The target is a UspA domain-containing protein from Actinomycetes.

Target sequence: MSVAVVHNSSDEGRKALGSALQQARATGTDLVVLHAYSGSPDPSSEAKEADAVEESIRASLSALGESEATWTLAAAQPDPDATTTLLALIEKSGAELLVVGSRHRSAVGKFLMGQSIQRLLLETPVPVLLVKS

Starting minibinder sequence: SLADYFEFSGPNADIEPVPESLDVAVAKKDGEIVLVIAGYVDENGPSDALIFFRFRPGDSVEEHVERLERILDILN

The two are predicted to dock like this:
């Protein structure tokens, strides 16, 4: 069983990673970072993206004071899109919780749930922890 | 209430308060509950973290309270 977190190099993505690590430690489960690649057909571009994603994860953990944390990367090319691929990675990882970073409020002061987040919330079979910055 | 702080993009679901809880809301689509939303709300709005779980026909909110409480307790 694991805690899954969607990779994002932003401040909210870093906070989500920290929250996911806290949850994994409290429940004695593994931490899995999920990523849907950009969809480039060039194999060298995928390898570069994988390296960049891992470097971003390590930088985020270092910034959180958690360089010693144990984690794995589960990543795949979109098939057919990023959300479908993330749902498949969640299932494959055996995650018991999904953690996602959320952006700030709309101009009218409410949290606006974009279509990709809405789809994840409606289709993910486990609880989703939404963390905002 | 928590319901006052959220909207979905597009026409698909309405977020509604739960009458006896300020910290829980539901999303409905075609009159059916499809999500439960939980989190702490104070005078400054909802906390930095919220929990969502998919609600299926035959589920009850009470069945998931223990899971929600454990997740929220770790955050606090």
């Amino acid at each position: 069983m694991s805690v899954a977190v969607v990779h994002n190099s932003s401040d909210e993505g870093r906070k989500a990673l920290g929250s996911a690590l806290q949850q994994a430690r409290a429940t004695g489960t593994d931490l899995v970072v999920l990523h849907a690649y950009s969809g480039s057909p060039d194999p060298s571009s995928e390898a570069k993206e994988a390296d960049a994603v891992e470097e971003s994860i390590r930088a985020s953990l270092s910034a959180l004071g958690e360089s010693e944390a144990t984690w794995t990367l589960a990543a795949a090319q979109p098939d057919p899109d990023a959300t479908t691929t993330l749902l498949a990675l969640i299932e494959k990882s055996g995650a018991e919780l999904l953690v996602v970073g959320s952006r700030h409020r709309s101009a009218v002061g409410k949290f606006l749930m974009g279509q990709s987040i809405q789809r994840l919330l409606l289709e993910t079979p486990v609880p989703v922890l939404l963390v905002k910055s | 209430s928590l319901a006052d702080y959220f909207e979905f993009s597009g026409p698909n679901a309405d977020i509604e308060p739960v009458p006896e809880s300020l910290d829980v809301a539901v999303a409905k689509k075609d009159g059916e509950i499809v999500l439960v939303i939980a989190g702490y709300v104070d005078e400054n709005g909802p906390s930095d973290a919220l929990i969502f779980f998919r609600f299926r026909p035959g589920d009850s909110v009470e069945e998931h309270v223990e899971r929600l409480e454990r997740i929220l307790d770790i955050l606090n």

All structures and binding changes described here are computed predictions, not laboratory measurements.

One would expect the binder's D4E variant to bind about as tightly as the starting design. Both aspartate and glutamate at this loop position only graze target K110, so the extra methylene appears to add little. The starting sequence remains the working design.

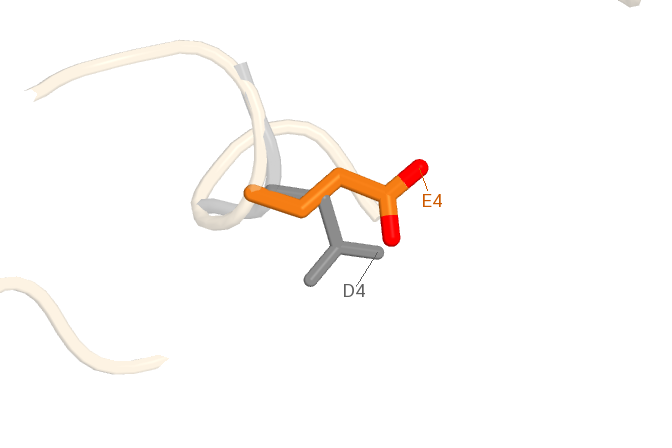
D4E, with the old side chain gray and the new one orange; target residues, blue in close-ups, are too distant to appear here. The close-ups each come from a single predicted structure, whose polar contacts are dashed; the text counts only contacts that most of the models share.

The predicted verdict on S9K with R54F is reduced binding. Binder S9 makes a backbone hydrogen bond with target M113, while binder R54 lies against target L122 and P125 and hydrogen-bonds to the E123 backbone. The variant cannot be placed reliably on the target, so neither substitution can be singled out.

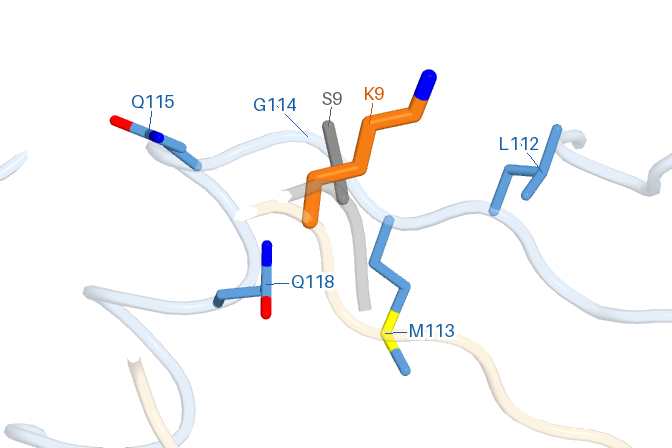
S9K beside target residues L112 to Q115 and Q118.

In the model, V34F performs worse than the working design. The valine, in binder strand 3, touches target L122. Phenylalanine reaches L121 as well, but neighboring binder L35 loses both leucines, suggesting that the ring displaces useful packing. New contacts elsewhere, including a salt bridge from binder R70 to target E96, apparently do not compensate.

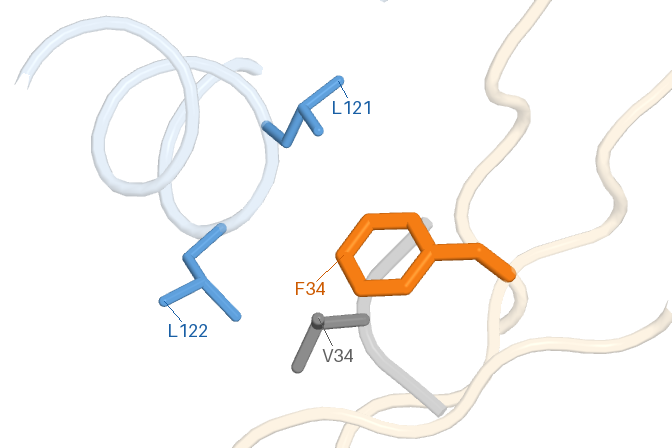
V34F with target L121 and L122, the old binder superimposed on the new pose.

Predicted affinity following E7D and F52H turns out much lower. Binder E7 pairs its backbone with target F111 and M113, and binder F52, in strand 4, nestles among target M113, L121 and L130. No dependable complex emerges for the variant. Polar histidine plausibly suits that hydrophobic patch poorly, although E7D may contribute.

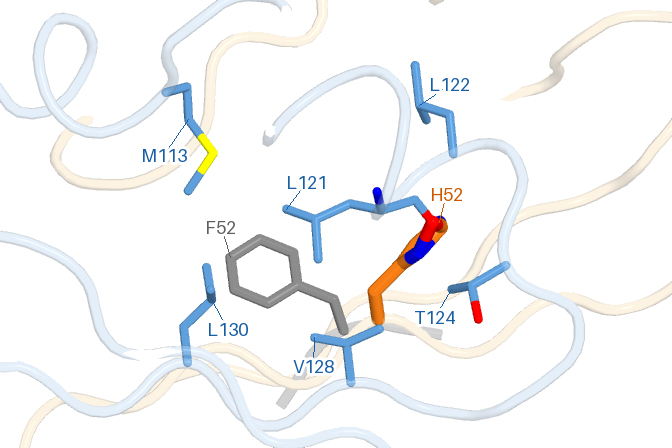
F52H among target residues including M113, L121 and L130.

The L35I variant, modeled with the target, is seemingly a far weaker binder. Binder L35 rests against target L121 and L122, whereas the isoleucine variant has no convincing placement. Because the two side chains are equally large, shape is the likely issue: isoleucine branches closer to the backbone.

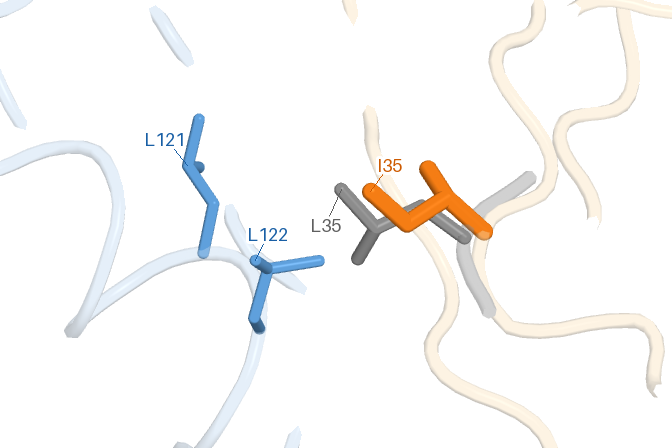
L35I beside target L121 and L122.

One would expect the variant combining F8I and F53H to bind far more tightly than the working design. In the binder's loop, I8 keeps the phenylalanine's contact with target Q118 but loses M113. In strand 4, H53 retains target P127 and adds V126, while binder L68 also reaches P127. Broader packing around this proline may explain the gain, but the pair does not separate the two effects. Both substitutions enter the working design.

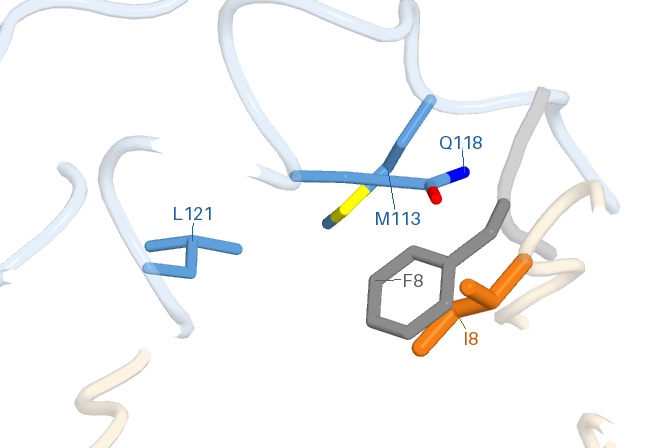
F8I with target M113, Q118 and L121.

The computed verdict on N44R with F52L is greatly reduced binding. Binder N44 is a loop residue without a persistent target contact, whereas F52 meets target M113, L121 and L130. The variant's binding geometry is uncertain. Leucine may fill the patch less well than an aromatic ring, though harm from the added arginine cannot be excluded.

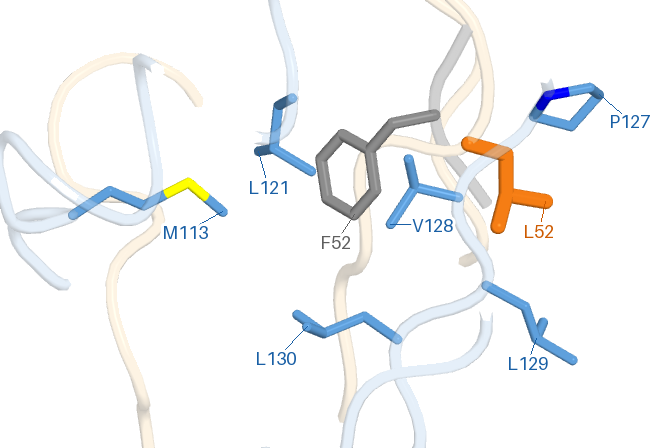
F52L superimposed on the earlier design's pose, near target M113, L121 and L130.

L50M is predicted to perform on par with the working design. Either residue in binder strand 4 makes a backbone hydrogen bond with target L130, an interaction that needs no particular side chain. Methionine adds contact with target F111, while binder I8 loses target Q118, perhaps an even trade. L50 is retained.

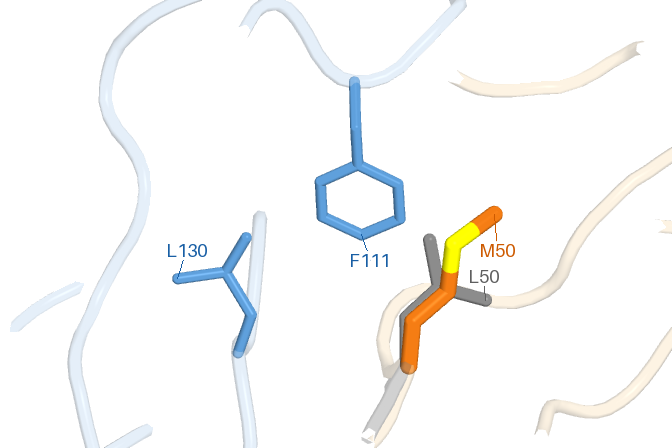
L50M with target F111 and L130.

Modeled affinity following I51A and L75Q turns out higher. In binder strand 4, I51 lies against target P127 and L129, whereas alanine only skims V128 and L129. In the binder's helix, Q75 preserves the leucine's contacts with target S19 and L129 and adds hydrogen bonds to S19 and Q23. Binder loop residues P11, N12 and I15 also gain contacts with target Q115, Q118 and L122, respectively. Either substitution could be responsible, and both are carried forward.

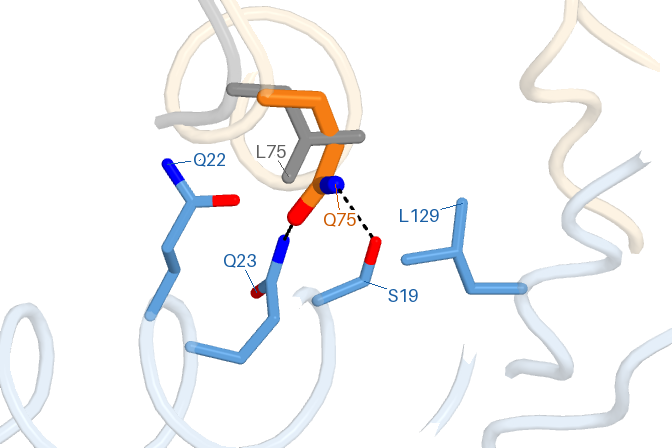
L75Q with target S19, Q22, Q23 and L129.

The variant carrying P11Q and H53V, modeled in the complex, is seemingly no different as a binder. Binder position 11 gives up target Q115 and only brushes Q118 and L122, while V53 keeps target P127 but loses V126. Histidine and its V126 contact thus seem dispensable, at least alongside Q11. Neither substitution is kept.

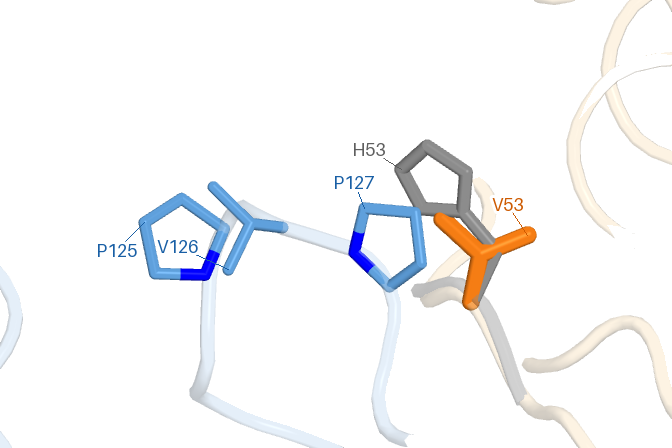
H53V beside target P125, V126 and P127.

One would expect the Q75L reversion to bind about as tightly as the working design. Leucine still touches target S19 and L129 but cannot make the glutamine's hydrogen bonds to S19 and Q23. Those bonds therefore seem to add little, which points to I51A as the likelier source of the earlier gain, perhaps because a small side chain lets the binder settle differently. Q75 stays.

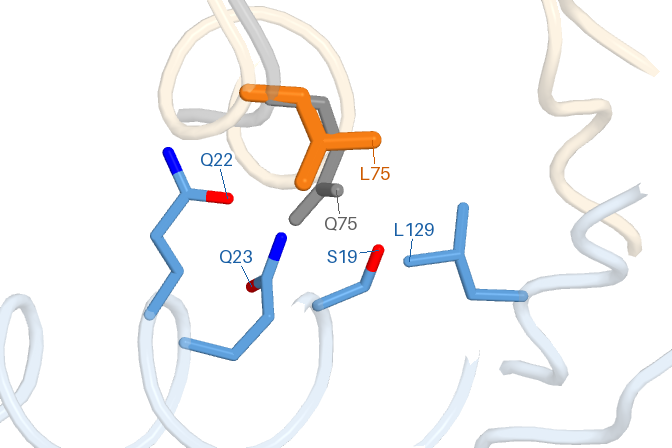
Q75L with target S19, Q22, Q23 and L129.

The predicted verdict on E7Q is essentially unchanged binding. Binder E7 now lies against target K110 and L112 and pairs its backbone with F111, whereas glutamine makes no lasting contact. Neither the charge nor these loop contacts appear essential. The working design keeps E7.

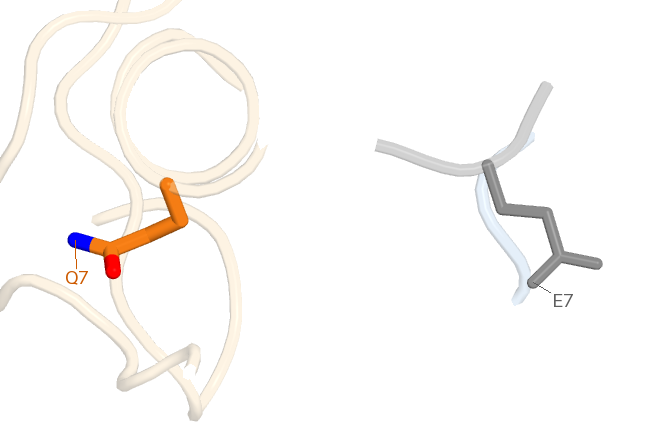
E7Q, with the old binder superimposed on the new pose and no target residue near enough to draw.

In the model, the I8F reversion performs better than the working design. Binder I8 at this stage touches only target M113, while the larger ring spans M113 and Q118. The loop's hydrogen bonds also shift: binder D4 and S9 engage target K110 and Q115, respectively, as binder E7 releases target F111. The result suggests that F53H drove the gain when paired with F8I, although the surrounding sequence has since changed. F8 joins the working design.

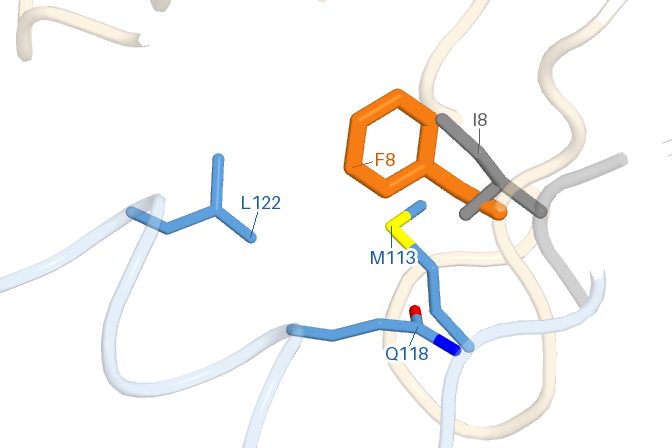
I8F with target M113, Q118 and L122.

Computed affinity following N12T and I71K turns out much lower. Binder N12 hydrogen-bonds to target Q118 and touches L122, and threonine sustains neither contact. In the binder's helix, I71 covers target L97, P127 and L129, whereas lysine scarcely reaches Q23 and P127. A charge is probably ill suited to this nonpolar surface, but either loss could matter.

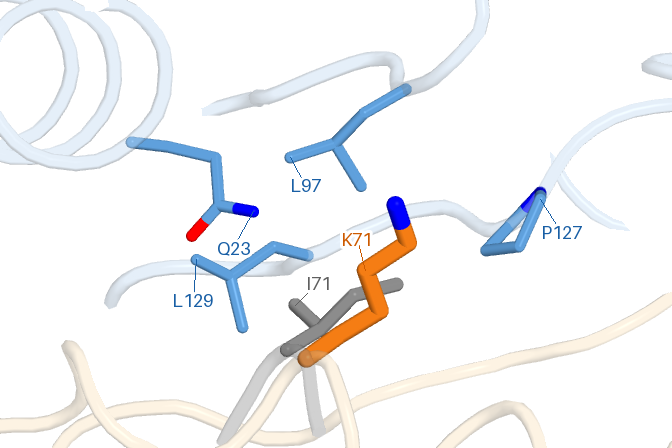
I71K with target Q23, L97, P127 and L129.

The variant combining R54K and I71V, modeled with the target, is seemingly a weaker binder. Binder K54 still touches target L122 and E123 but lacks the arginine's P125 contact and hydrogen bond to the E123 backbone. Binder V71 keeps target L97 and L129 but loses P127. Charge and hydrophobicity are conserved, so reach may be what is missing at one or both positions.

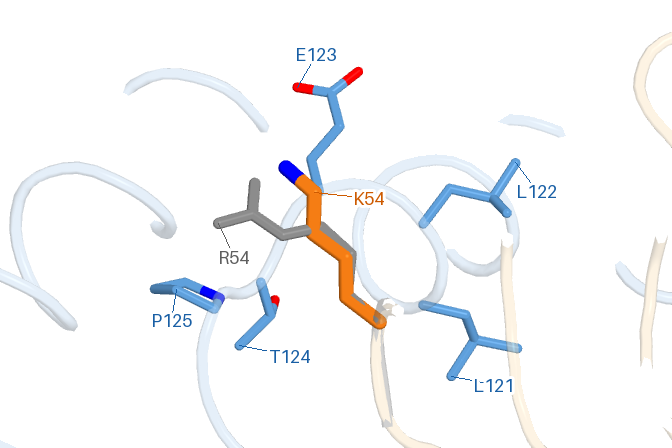
R54K beside target residues L121 to P125.

One would expect R54M with Q75Y to bind far more weakly than the working design. Binder M54 lies along target E123, T124 and P125, but leaves L122 and cannot donate the arginine's hydrogen bond. Binder Y75 touches target S19 and V131, giving up L129 and the glutamine's hydrogen bonds. Since leucine at 75 is tolerated without those bonds, the loss of arginine or the bulk of tyrosine is a likelier cause.

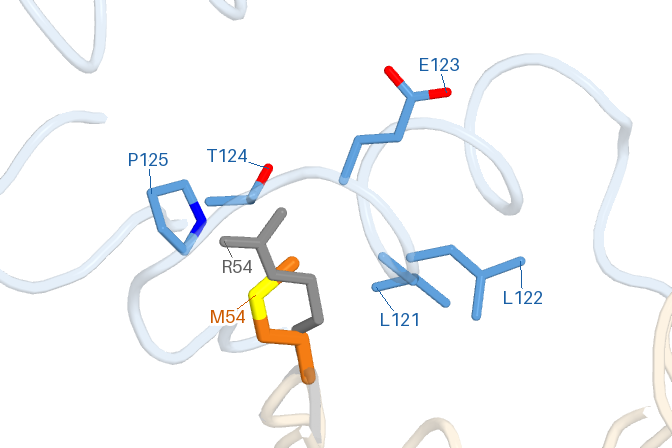
R54M beside target residues L121 to P125.

The modeled verdict on V34K with D48L is reduced binding. Binder position 34 has only marginal contact with target L122 as either valine or lysine. In the loop before strand 4, L48 preserves the backbone hydrogen bond with target K132, but loses the aspartate's packing there and its salt bridge to target K15. The missing charge pair is a plausible cause, although its effect is not isolated.

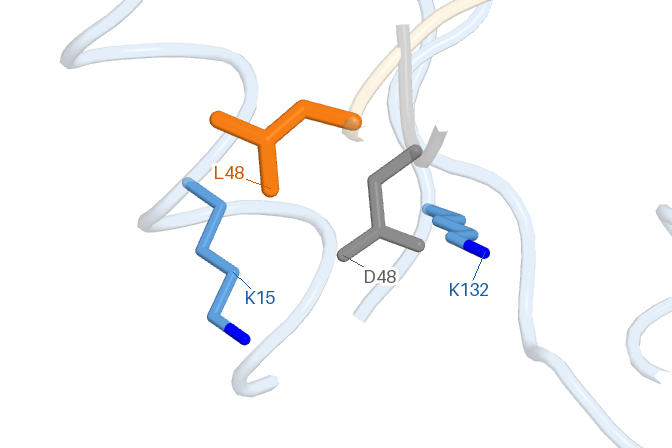
D48L with target K15 and K132.

The best design overall is the working design reached with I8F. It differs from the start by I51A, F53H and L75Q and is predicted to bind far better, with a confidently modeled interface.

Final sequence: SLADYFEFSGPNADIEPVPESLDVAVAKKDGEIVLVIAGYVDENGPSDALAFHRFRPGDSVEEHVERLERILDIQN

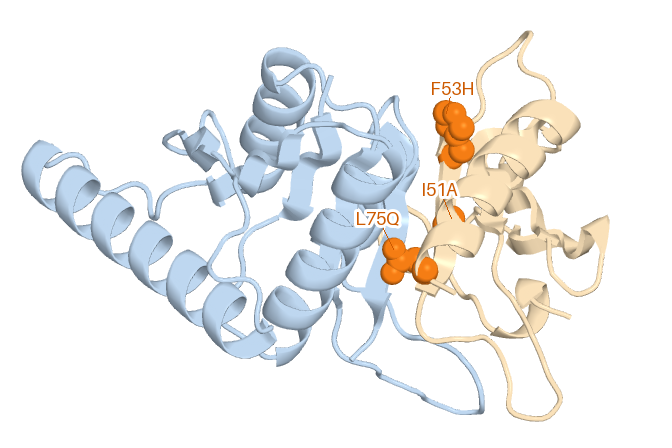
The whole final complex, with the target pale blue, the binder pale orange and side chains that differ from the start as orange spheres.

The predictions favor a binder whose strand 4 pairs, through the backbones of L50 and F52, with target L130 and V128, surrounded by well-fitted hydrophobic side chains. These are leucine at 35 against target L121 and L122, phenylalanine at 52 against L121 and L130, phenylalanine at 8 against M113 and Q118, and isoleucine at 71 over L97, P127 and L129. The preferred polar partners are arginine at 54 for the target E123 backbone and aspartate at 48 for target K15. Support for binder positions 48, 52, 54 and 71 comes only from paired substitutions.

Elsewhere on the binder, the models lean toward a small residue at 51 and histidine, or possibly valine, over phenylalanine at 53, while accepting glutamine or leucine at 75. They disfavor phenylalanine at 34 and isoleucine at 35. With less certainty, they also argue against shrinking F52, replacing R54, shortening or charging I71, and removing the charge of D48.